# A nanobody against the strand face of a Streptomyces Ig domain

A surface made of β-strands poses an awkward chemical problem, because greasy side chains lie next to polar ones and a binder can hardly cover the former without taking water from the latter. The target here, a bacterial Ig domain-containing protein from Streptomyces, presents such a surface, with basic residues on the strands and acidic ones in the neighboring loops.

Target sequence: MQITALHDEDGDPNTPQDGYYADTTVAANAQSSSVSYQVNKKKVKAGDILTVQDKVTLPKGVERAGTEVFLQTYWDSEYHVKTTTEDDGFFVLSVRVSREGDTFRLRTAPTDLYVAGTDQPLPITNTSLPRT

Starting nanobody: QVQLQESGGGLVQAGGSLRLSCAASGTLFNVIMLGWYRQAPGKERELVAGIIEGFPPVYADSVKGRFTISRDNAKNTVYLQMNSLKPEDTAVYYCAVMLLGGGPYVSSTHYWGQGTQVTVSS

Predicted starting complex, target first:
Amino acid sequence: MQITALHDEDGDPNTPQDGYYADTTVAANAQSSSVSYQVNKKKVKAGDILTVQDKVTLPKGVERAGTEVFLQTYWDSEYHVKTTTEDDGFFVLSVRVSREGDTFRLRTAPTDLYVAGTDQPLPITNTSLPRT
Amino acid sequence: QVQLQESGGGLVQAGGSLRLSCAASGTLFNVIMLGWYRQAPGKERELVAGIIEGFPPVYADSVKGRFTISRDNAKNTVYLQMNSLKPEDTAVYYCAVMLLGGGPYVSSTHYWGQGTQVTVSS
Repeated sequence: MQITALHDEDGDPNTPQDGYYADTTVAANAQSSSVSYQVNKKKVKAGDILTVQDKVTLPKGVERAGTEVFLQTYWDSEYHVKTTTEDDGFFVLSVRVSREGDTFRLRTAPTDLYVAGTDQPLPITNTSLPRT
Repeated sequence: QVQLQESGGGLVQAGGSLRLSCAASGTLFNVIMLGWYRQAPGKERELVAGIIEGFPPVYADSVKGRFTISRDNAKNTVYLQMNSLKPEDTAVYYCAVMLLGGGPYVSSTHYWGQGTQVTVSS
């Protein structure tokens, strides 16, 4: 997992002893990428196919290459599906929703050491989860 | 188990039009996208247009307004209408289907046709 997390100045992401920047001197000047998305459903149930698509945007001057995009649907992020974007940033991902799907996030891998990935929550509710 | 057969390629002058067809046979289930890709000499294969259930068709920026993808479900056929063709549209065009994997965390799989050559002369 590439380091993309920065603290605001009051939590001071530049504090060397917090581990956020002491580990990632190059990451202190990392440029941001972004992701836009569309979903086919915001309310899902077990067995539904959730599809997410749109584009990853890389900063100006970054050499264009396919960016890995991950769709997480479970709290354990090792459980995901992935794809690689087209050169213009387009991606499409689909997953069959499990009964246990409780966390919906869209993540991108950094394209190199100087371009931070993203982690975007999705507005998805799984109606098959037990009520709390 | 999916077979894809393209047709409709050929030589055309700039400004002209072509219509590509892709007949799909075999079992099509768990389809993410039905689409057209192209590969010009010395370049990587790129998505040209796709049909994704639940969304409007998607197009590469270079073809928006000139190309139209459509589907005839009765014939299990996908079409690419290419208008206002330019020499830079010259490529092998591949029909593709992108299928969802069998398990909940299995990556998708592409199935490809053999490709059809489109050549646009200036």

All structures and binding effects here are computed rather than measured, and they may be mistaken. Residues are numbered sequentially along each chain, without an antibody scheme.

In the starting model, binder Ile32, Ile52 and Met98, one from each CDR, gather around target Val92, while binder Leu47 and Val58 rest on target Phe90. Each step makes its substitutions in the best design so far.

## CDR2 and CDR3 on the strands

Step 1 is Phe55→Lys in the binder's CDR2, where the ring lies across target Gln38, Val39, Asn40, Thr51 and Gln53. The predicted interaction loses a great deal of strength against the starting design. The variant cannot be placed reliably, so its contacts are unknown. Although this patch is largely polar, it probably offers a shelf that a flat ring covers better than a flexible, charged chain.

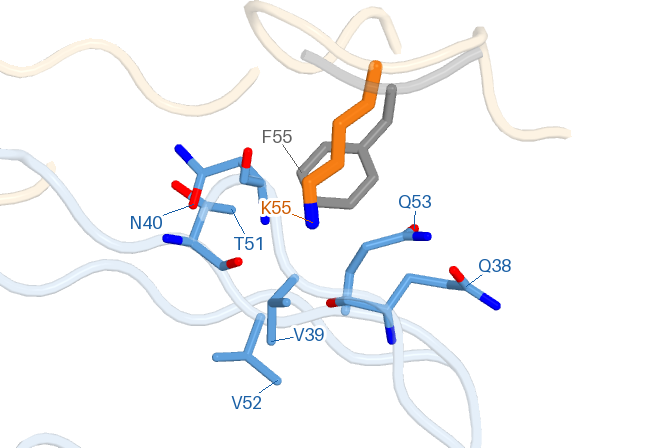
Phe55→Lys laid onto the earlier pose, with the old side chain gray, the new one orange, and target Gln38, Val39, Asn40, Thr51 and Gln53 blue. Throughout, dashed lines are the polar contacts of just the one model drawn; only those that persist from model to model count as bonds in the text.

Step 2 is Leu100→Arg in CDR3, where the leucine touches target Ile49, Ser94 and Val95. Placed in the starting design, the substitution seems favorable to predicted binding, and it is carried forward. Arginine keeps those contacts and adds a hydrogen bond to Ser94, which may outweigh the cost of approaching the target's positive Arg96. Elsewhere, binder Met33, Tyr37 and Glu44 come against target Phe90, Glu86 and Asp87, respectively. Binder Leu47 lets go of target Glu86, and binder Asp61 loses its salt bridge to target Lys55, so the effect may not be purely local.

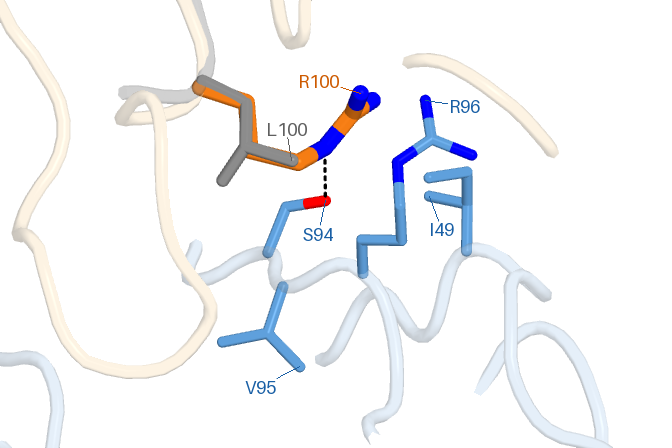
Leu100→Arg beside target Ile49, Ser94, Val95 and Arg96.

Step 3, Phe55→Asn, puts a small amide in place of the CDR2 ring that covers the target patch around Val39 and Thr51. Carrying it, the binder is severely impaired in predicted binding relative to the best design so far. No dependable arrangement of the complex emerges. Since asparagine is neutral, charge cannot be the only difficulty at this position, and the loss of broad packing is a likely cause.

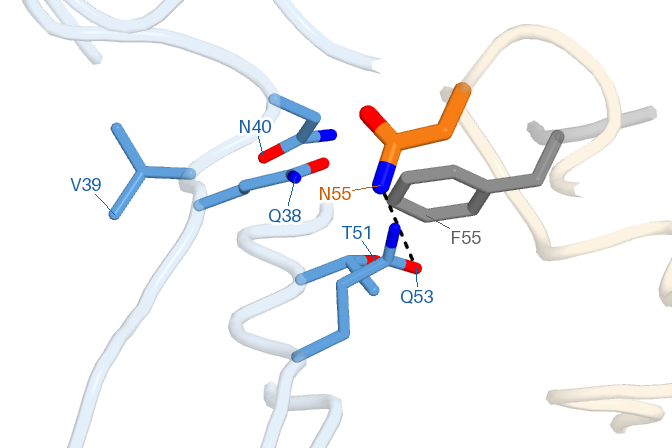
Phe55→Asn with target Gln38, Val39, Asn40, Thr51 and Gln53.

Step 4 is Arg100→Lys + Val106→Leu, both in CDR3. The arginine lies along target Ile49, Ser94 and Val95 and hydrogen-bonds to the serine, while the valine only grazes target Val81. The result for modelled binding is a large loss relative to the best design so far. The pair leaves no trustworthy structure to inspect, and this step alone cannot divide the loss between the two substitutions.

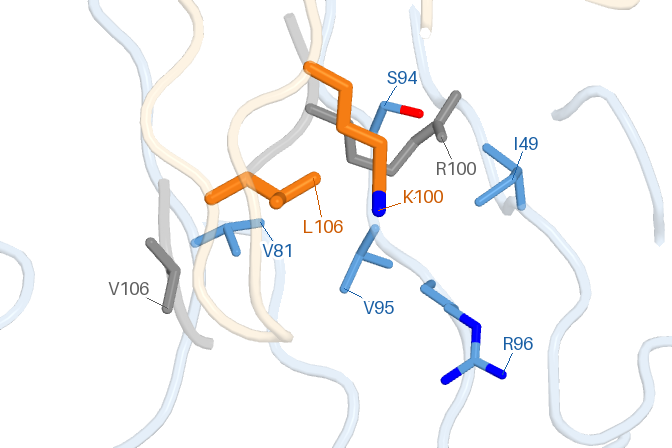
Arg100→Lys + Val106→Leu with target Ile49, Val81, Ser94, Val95 and Arg96.

Step 5, Phe55→Tyr, adds a hydroxyl to the binder ring that sits on target Gln38, Val39, Asn40, Thr51 and Gln53. The prediction is for greatly weakened binding relative to the best design so far, and the binder's position becomes uncertain. An aromatic ring is apparently not enough. The hydroxyl may lack room, or may be buried without a hydrogen-bonding partner.

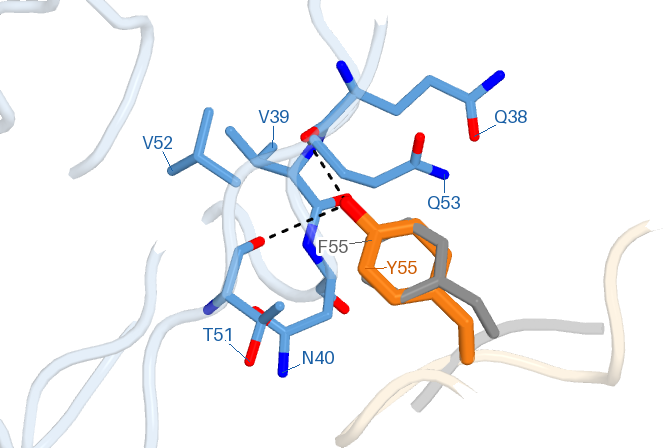
Phe55→Tyr among target Gln38, Val39, Asn40, Thr51, Val52 and Gln53.

## The Lys82 backbone and the central strands

Step 6 is Ser107→Asn in CDR3, where the serine hydrogen-bonds to the backbone of target Lys82. This substitution seems to help predicted binding, and it joins Arg100 in the best design so far. Asparagine bonds to the same backbone. Binder Leu47 regains its packing on target Glu86, while the contacts that binder Met33, Tyr37 and Glu44 picked up earlier disappear. The amide may reach the backbone with better geometry, but the contacts do not clearly explain the gain.

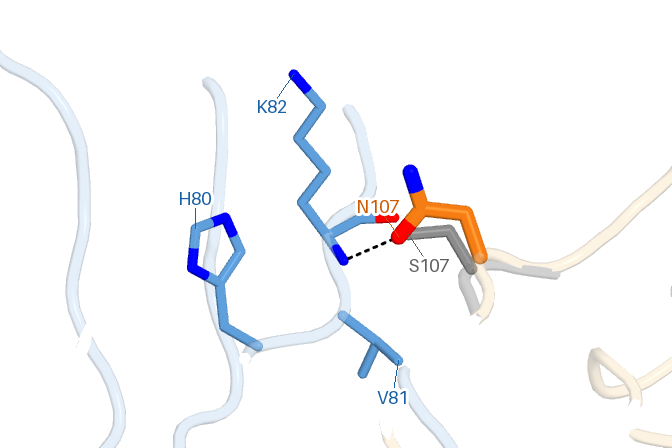
Ser107→Asn next to target His80, Val81 and Lys82.

Step 7, Arg100→Trp, replaces the CDR3 side chain that rests on target Ile49, Ser94 and Val95 and hydrogen-bonds to Ser94. The modelled interaction loses strength against the best design so far. Tryptophan touches target Ile49, Ser94 and Arg96 but gives up both the hydrogen bond and Val95. Extra bulk seems a poor exchange for those contacts, even though binder Tyr105 gains a backbone hydrogen bond to target Gln17.

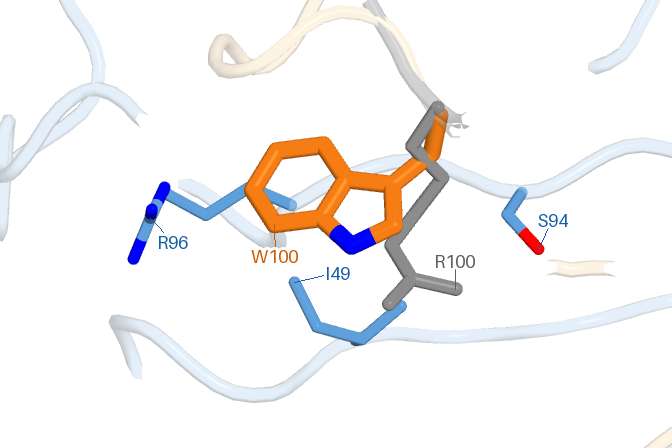
Arg100→Trp with target Ile49, Ser94 and Arg96, the old binder laid onto the new pose.

Step 8 repeats Phe55→Tyr, now in a binder containing Asn107, with the original ring still covering the target patch around Val39 and Thr51. In this setting the substitution appears strongly unfavorable to predicted binding. Again no reliable placement results. The same outcome in two backgrounds supports the inference that the patch cannot accommodate the hydroxyl.

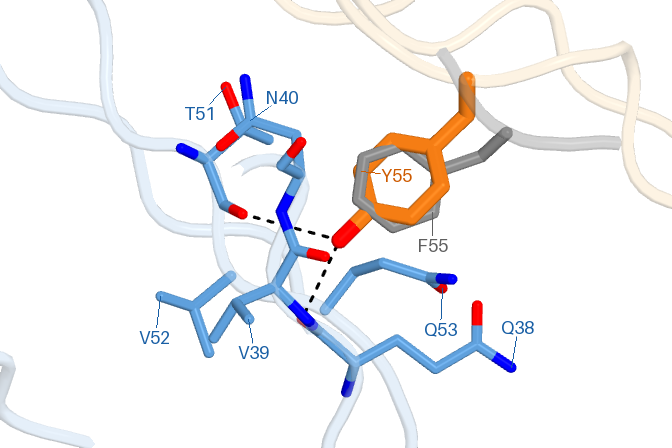
Phe55→Tyr against target Gln38, Val39, Asn40, Thr51, Val52 and Gln53.

Step 9 is Ile52→Arg in CDR2, where the isoleucine sits against target Phe90 and Val92. With this substitution, the binder is expected to bind far less well than the best design so far. The model settles on no convincing complex. A long, charged side chain is probably hard to fit and costly to desolvate over these hydrophobic residues.

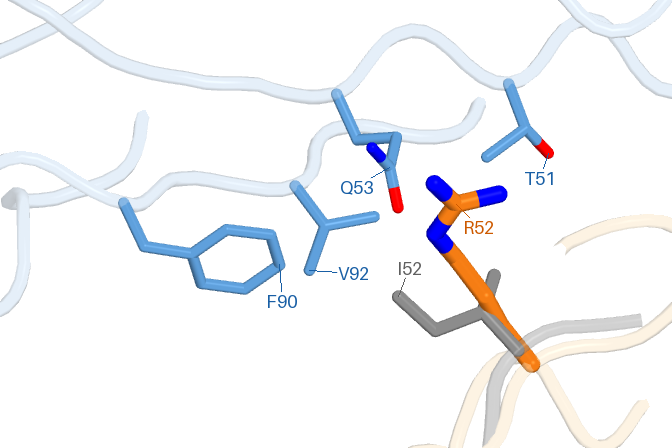
Ile52→Arg laid onto the earlier pose, with target Thr51, Gln53, Phe90 and Val92.

Step 10, Asn107→Tyr, exchanges the CDR3 amide bonded to the backbone of target Lys82 for a large ring. Computed binding shows a loss relative to the best design so far. Tyrosine leans on target Val81 and Lys82 without making the hydrogen bond. The binder also shifts, and its Tyr105 leaves target Tyr79 for Gln17. A compact hydrogen-bonding group seems to be worth more here than added surface.

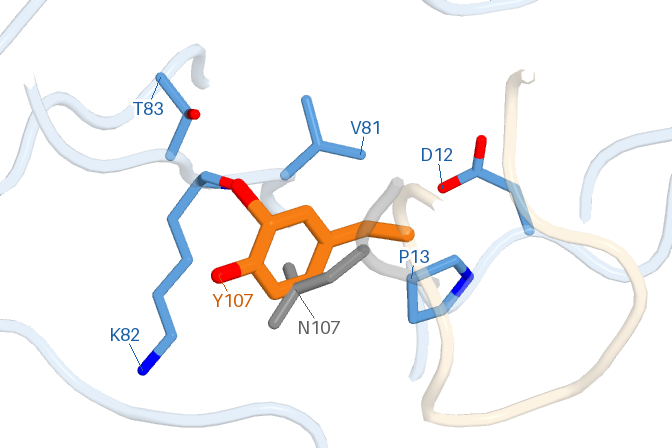
Asn107→Tyr with target Asp12, Pro13, Val81, Lys82 and Thr83, the old binder laid onto the new pose.

## The rim near Asn40 and Tyr79

Step 11 is Gly54→Asp + Tyr105→Lys. The CDR2 glycine has no persistent contact with the target, and the CDR3 tyrosine lies against target Tyr74 and Tyr79. The prediction is for improved binding relative to the best design so far, and both substitutions are carried forward. Binder Asp54 touches target Asn40 and hydrogen-bonds to it, while binder Lys105 lies along target Glu78 and Tyr79. The new hydrogen bond could help, as could a positive charge near the glutamate, but neither substitution is tested alone.

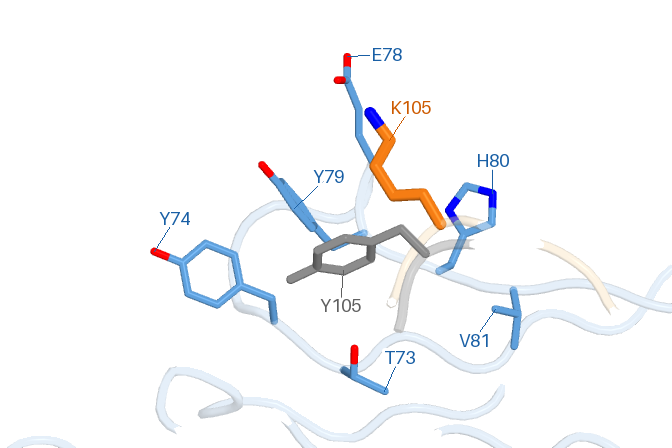
Tyr105→Lys with target Thr73, Tyr74, Glu78, Tyr79, His80 and Val81.

Step 12, Asn107→Asp, places an acid of similar shape where the binder's amide bonds to the backbone of target Lys82. This substitution seems to hurt predicted binding badly, and the variant has no well-defined position on the target. Serine and asparagine can both donate a hydrogen bond, which a charged aspartate side chain cannot. If the partner is the backbone carbonyl, the acid would turn an attraction into a repulsion.

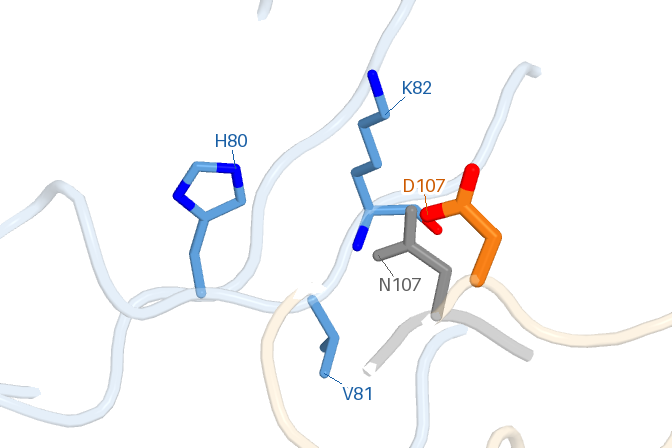
Asn107→Asp beside target His80, Val81 and Lys82.

## The Val92 strand and the CDR3 backbone

Step 13 is Ile52→Gln, at the CDR2 position that now rests on target Val92. The variant's predicted interaction is weaker than that of the best design so far. Glutamine leaves Val92 and hydrogen-bonds to target Gln53. Binder Lys105 trades target Tyr79 for contact with His80 and a salt bridge to Glu78, and binder Tyr37 replaces the Leu47 backbone in bonding to target Glu86. These polar gains apparently fail to repay the lost packing, which, together with the arginine result, suggests that position 52 needs a nonpolar side chain.

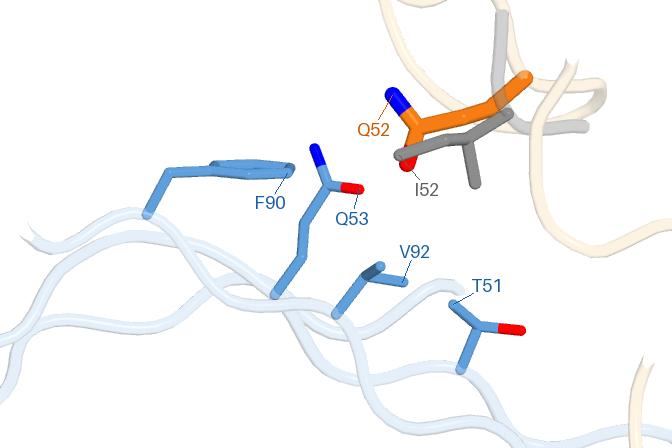
Ile52→Gln with target Thr51, Gln53, Phe90 and Val92.

Step 14 is Arg100→Lys on its own. The binder's arginine contacts target Ile49, Ser94 and Val95, hydrogen-bonding to the serine close to target Arg96. In the best design so far, the substitution seems highly unfavorable to computed binding. Lysine keeps the packing and the nearby like charge but loses the bond to Ser94, while binder Tyr37 gains one to target Glu86. Lysine may therefore pay for its charge without the compensation that the guanidinium group provides. This substitution could account for the loss in step 4, leaving the effect of Val106→Leu unknown.

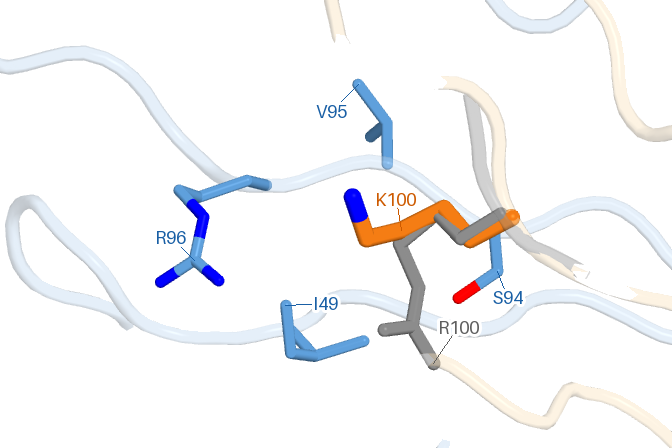
Arg100→Lys alongside target Ile49, Ser94, Val95 and Arg96.

Step 15 is Pro104→Leu in CDR3. The proline sits against target Tyr79, and its backbone hydrogen-bonds to that of target His80. Carrying leucine, the binder is greatly impaired in predicted binding relative to the best design so far. The pose moves, and the leucine merely brushes target Thr83. Binder Arg100 loses target Val95, and binder Leu47 loses its backbone bond to target Glu86, although binder Glu46 does escape the like charge of target Asp87. Proline's rigidity probably holds the loop in shape for backbone pairing.

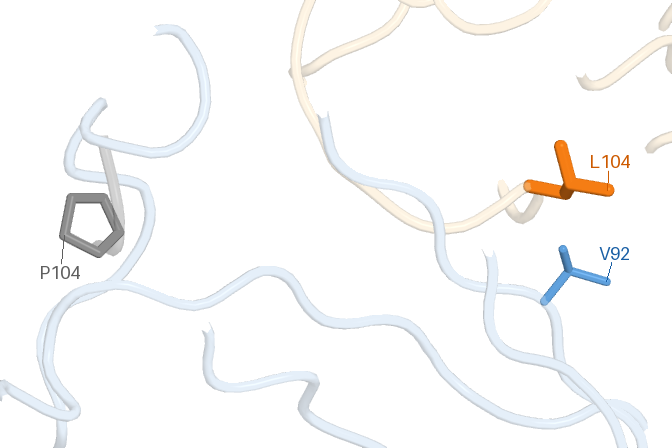
Pro104→Leu with target Val92, the old binder laid onto the new pose.

## The interface as a whole

The best design overall carries Gly54→Asp + Leu100→Arg + Tyr105→Lys + Ser107→Asn. It is predicted to bind far better than the starting nanobody, and its interface is modelled with confidence.

Final sequence: QVQLQESGGGLVQAGGSLRLSCAASGTLFNVIMLGWYRQAPGKERELVAGIIEDFPPVYADSVKGRFTISRDNAKNTVYLQMNSLKPEDTAVYYCAVMLRGGGPKVNSTHYWGQGTQVTVSS

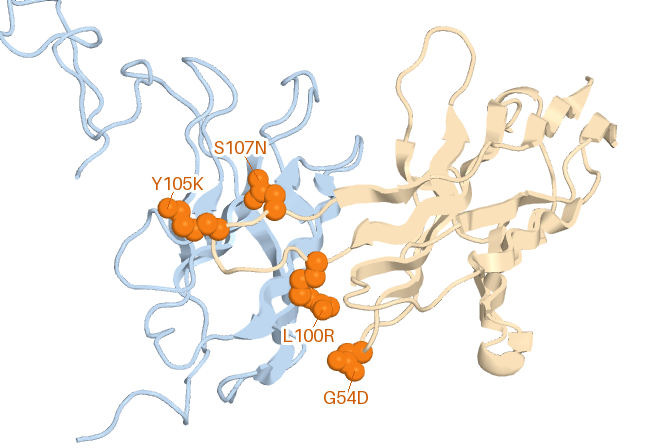
The whole final complex, with the target pale blue, the binder pale orange and the side chains that differ from the start as orange spheres.

The predictions favor a binder with a nonpolar center and well-placed hydrogen bonds around it. In CDR2, that means phenylalanine at 55 over target Val39 and Thr51, and isoleucine at 52 on target Val92. Binder Ile32, Leu47, Val58 and Met98 complete the cover over target Phe90 and Val92, though none is varied here.

In CDR3, the predictions favor arginine at 100 to pack and bond at target Ser94, proline at 104 to pair with the target's His80 backbone, and a compact neutral donor at 107, preferably asparagine, for the target's Lys82 backbone. At the rim, binder Asp54 and Lys105 are favored as a pair, facing target Asn40 and Glu78.

On the same evidence, the changes to avoid in the binder are polar or charged groups at 52 and 55, even a hydroxyl on the Phe55 ring, along with lysine or tryptophan at 100, leucine at 104, and an acid or a bulky ring at 107.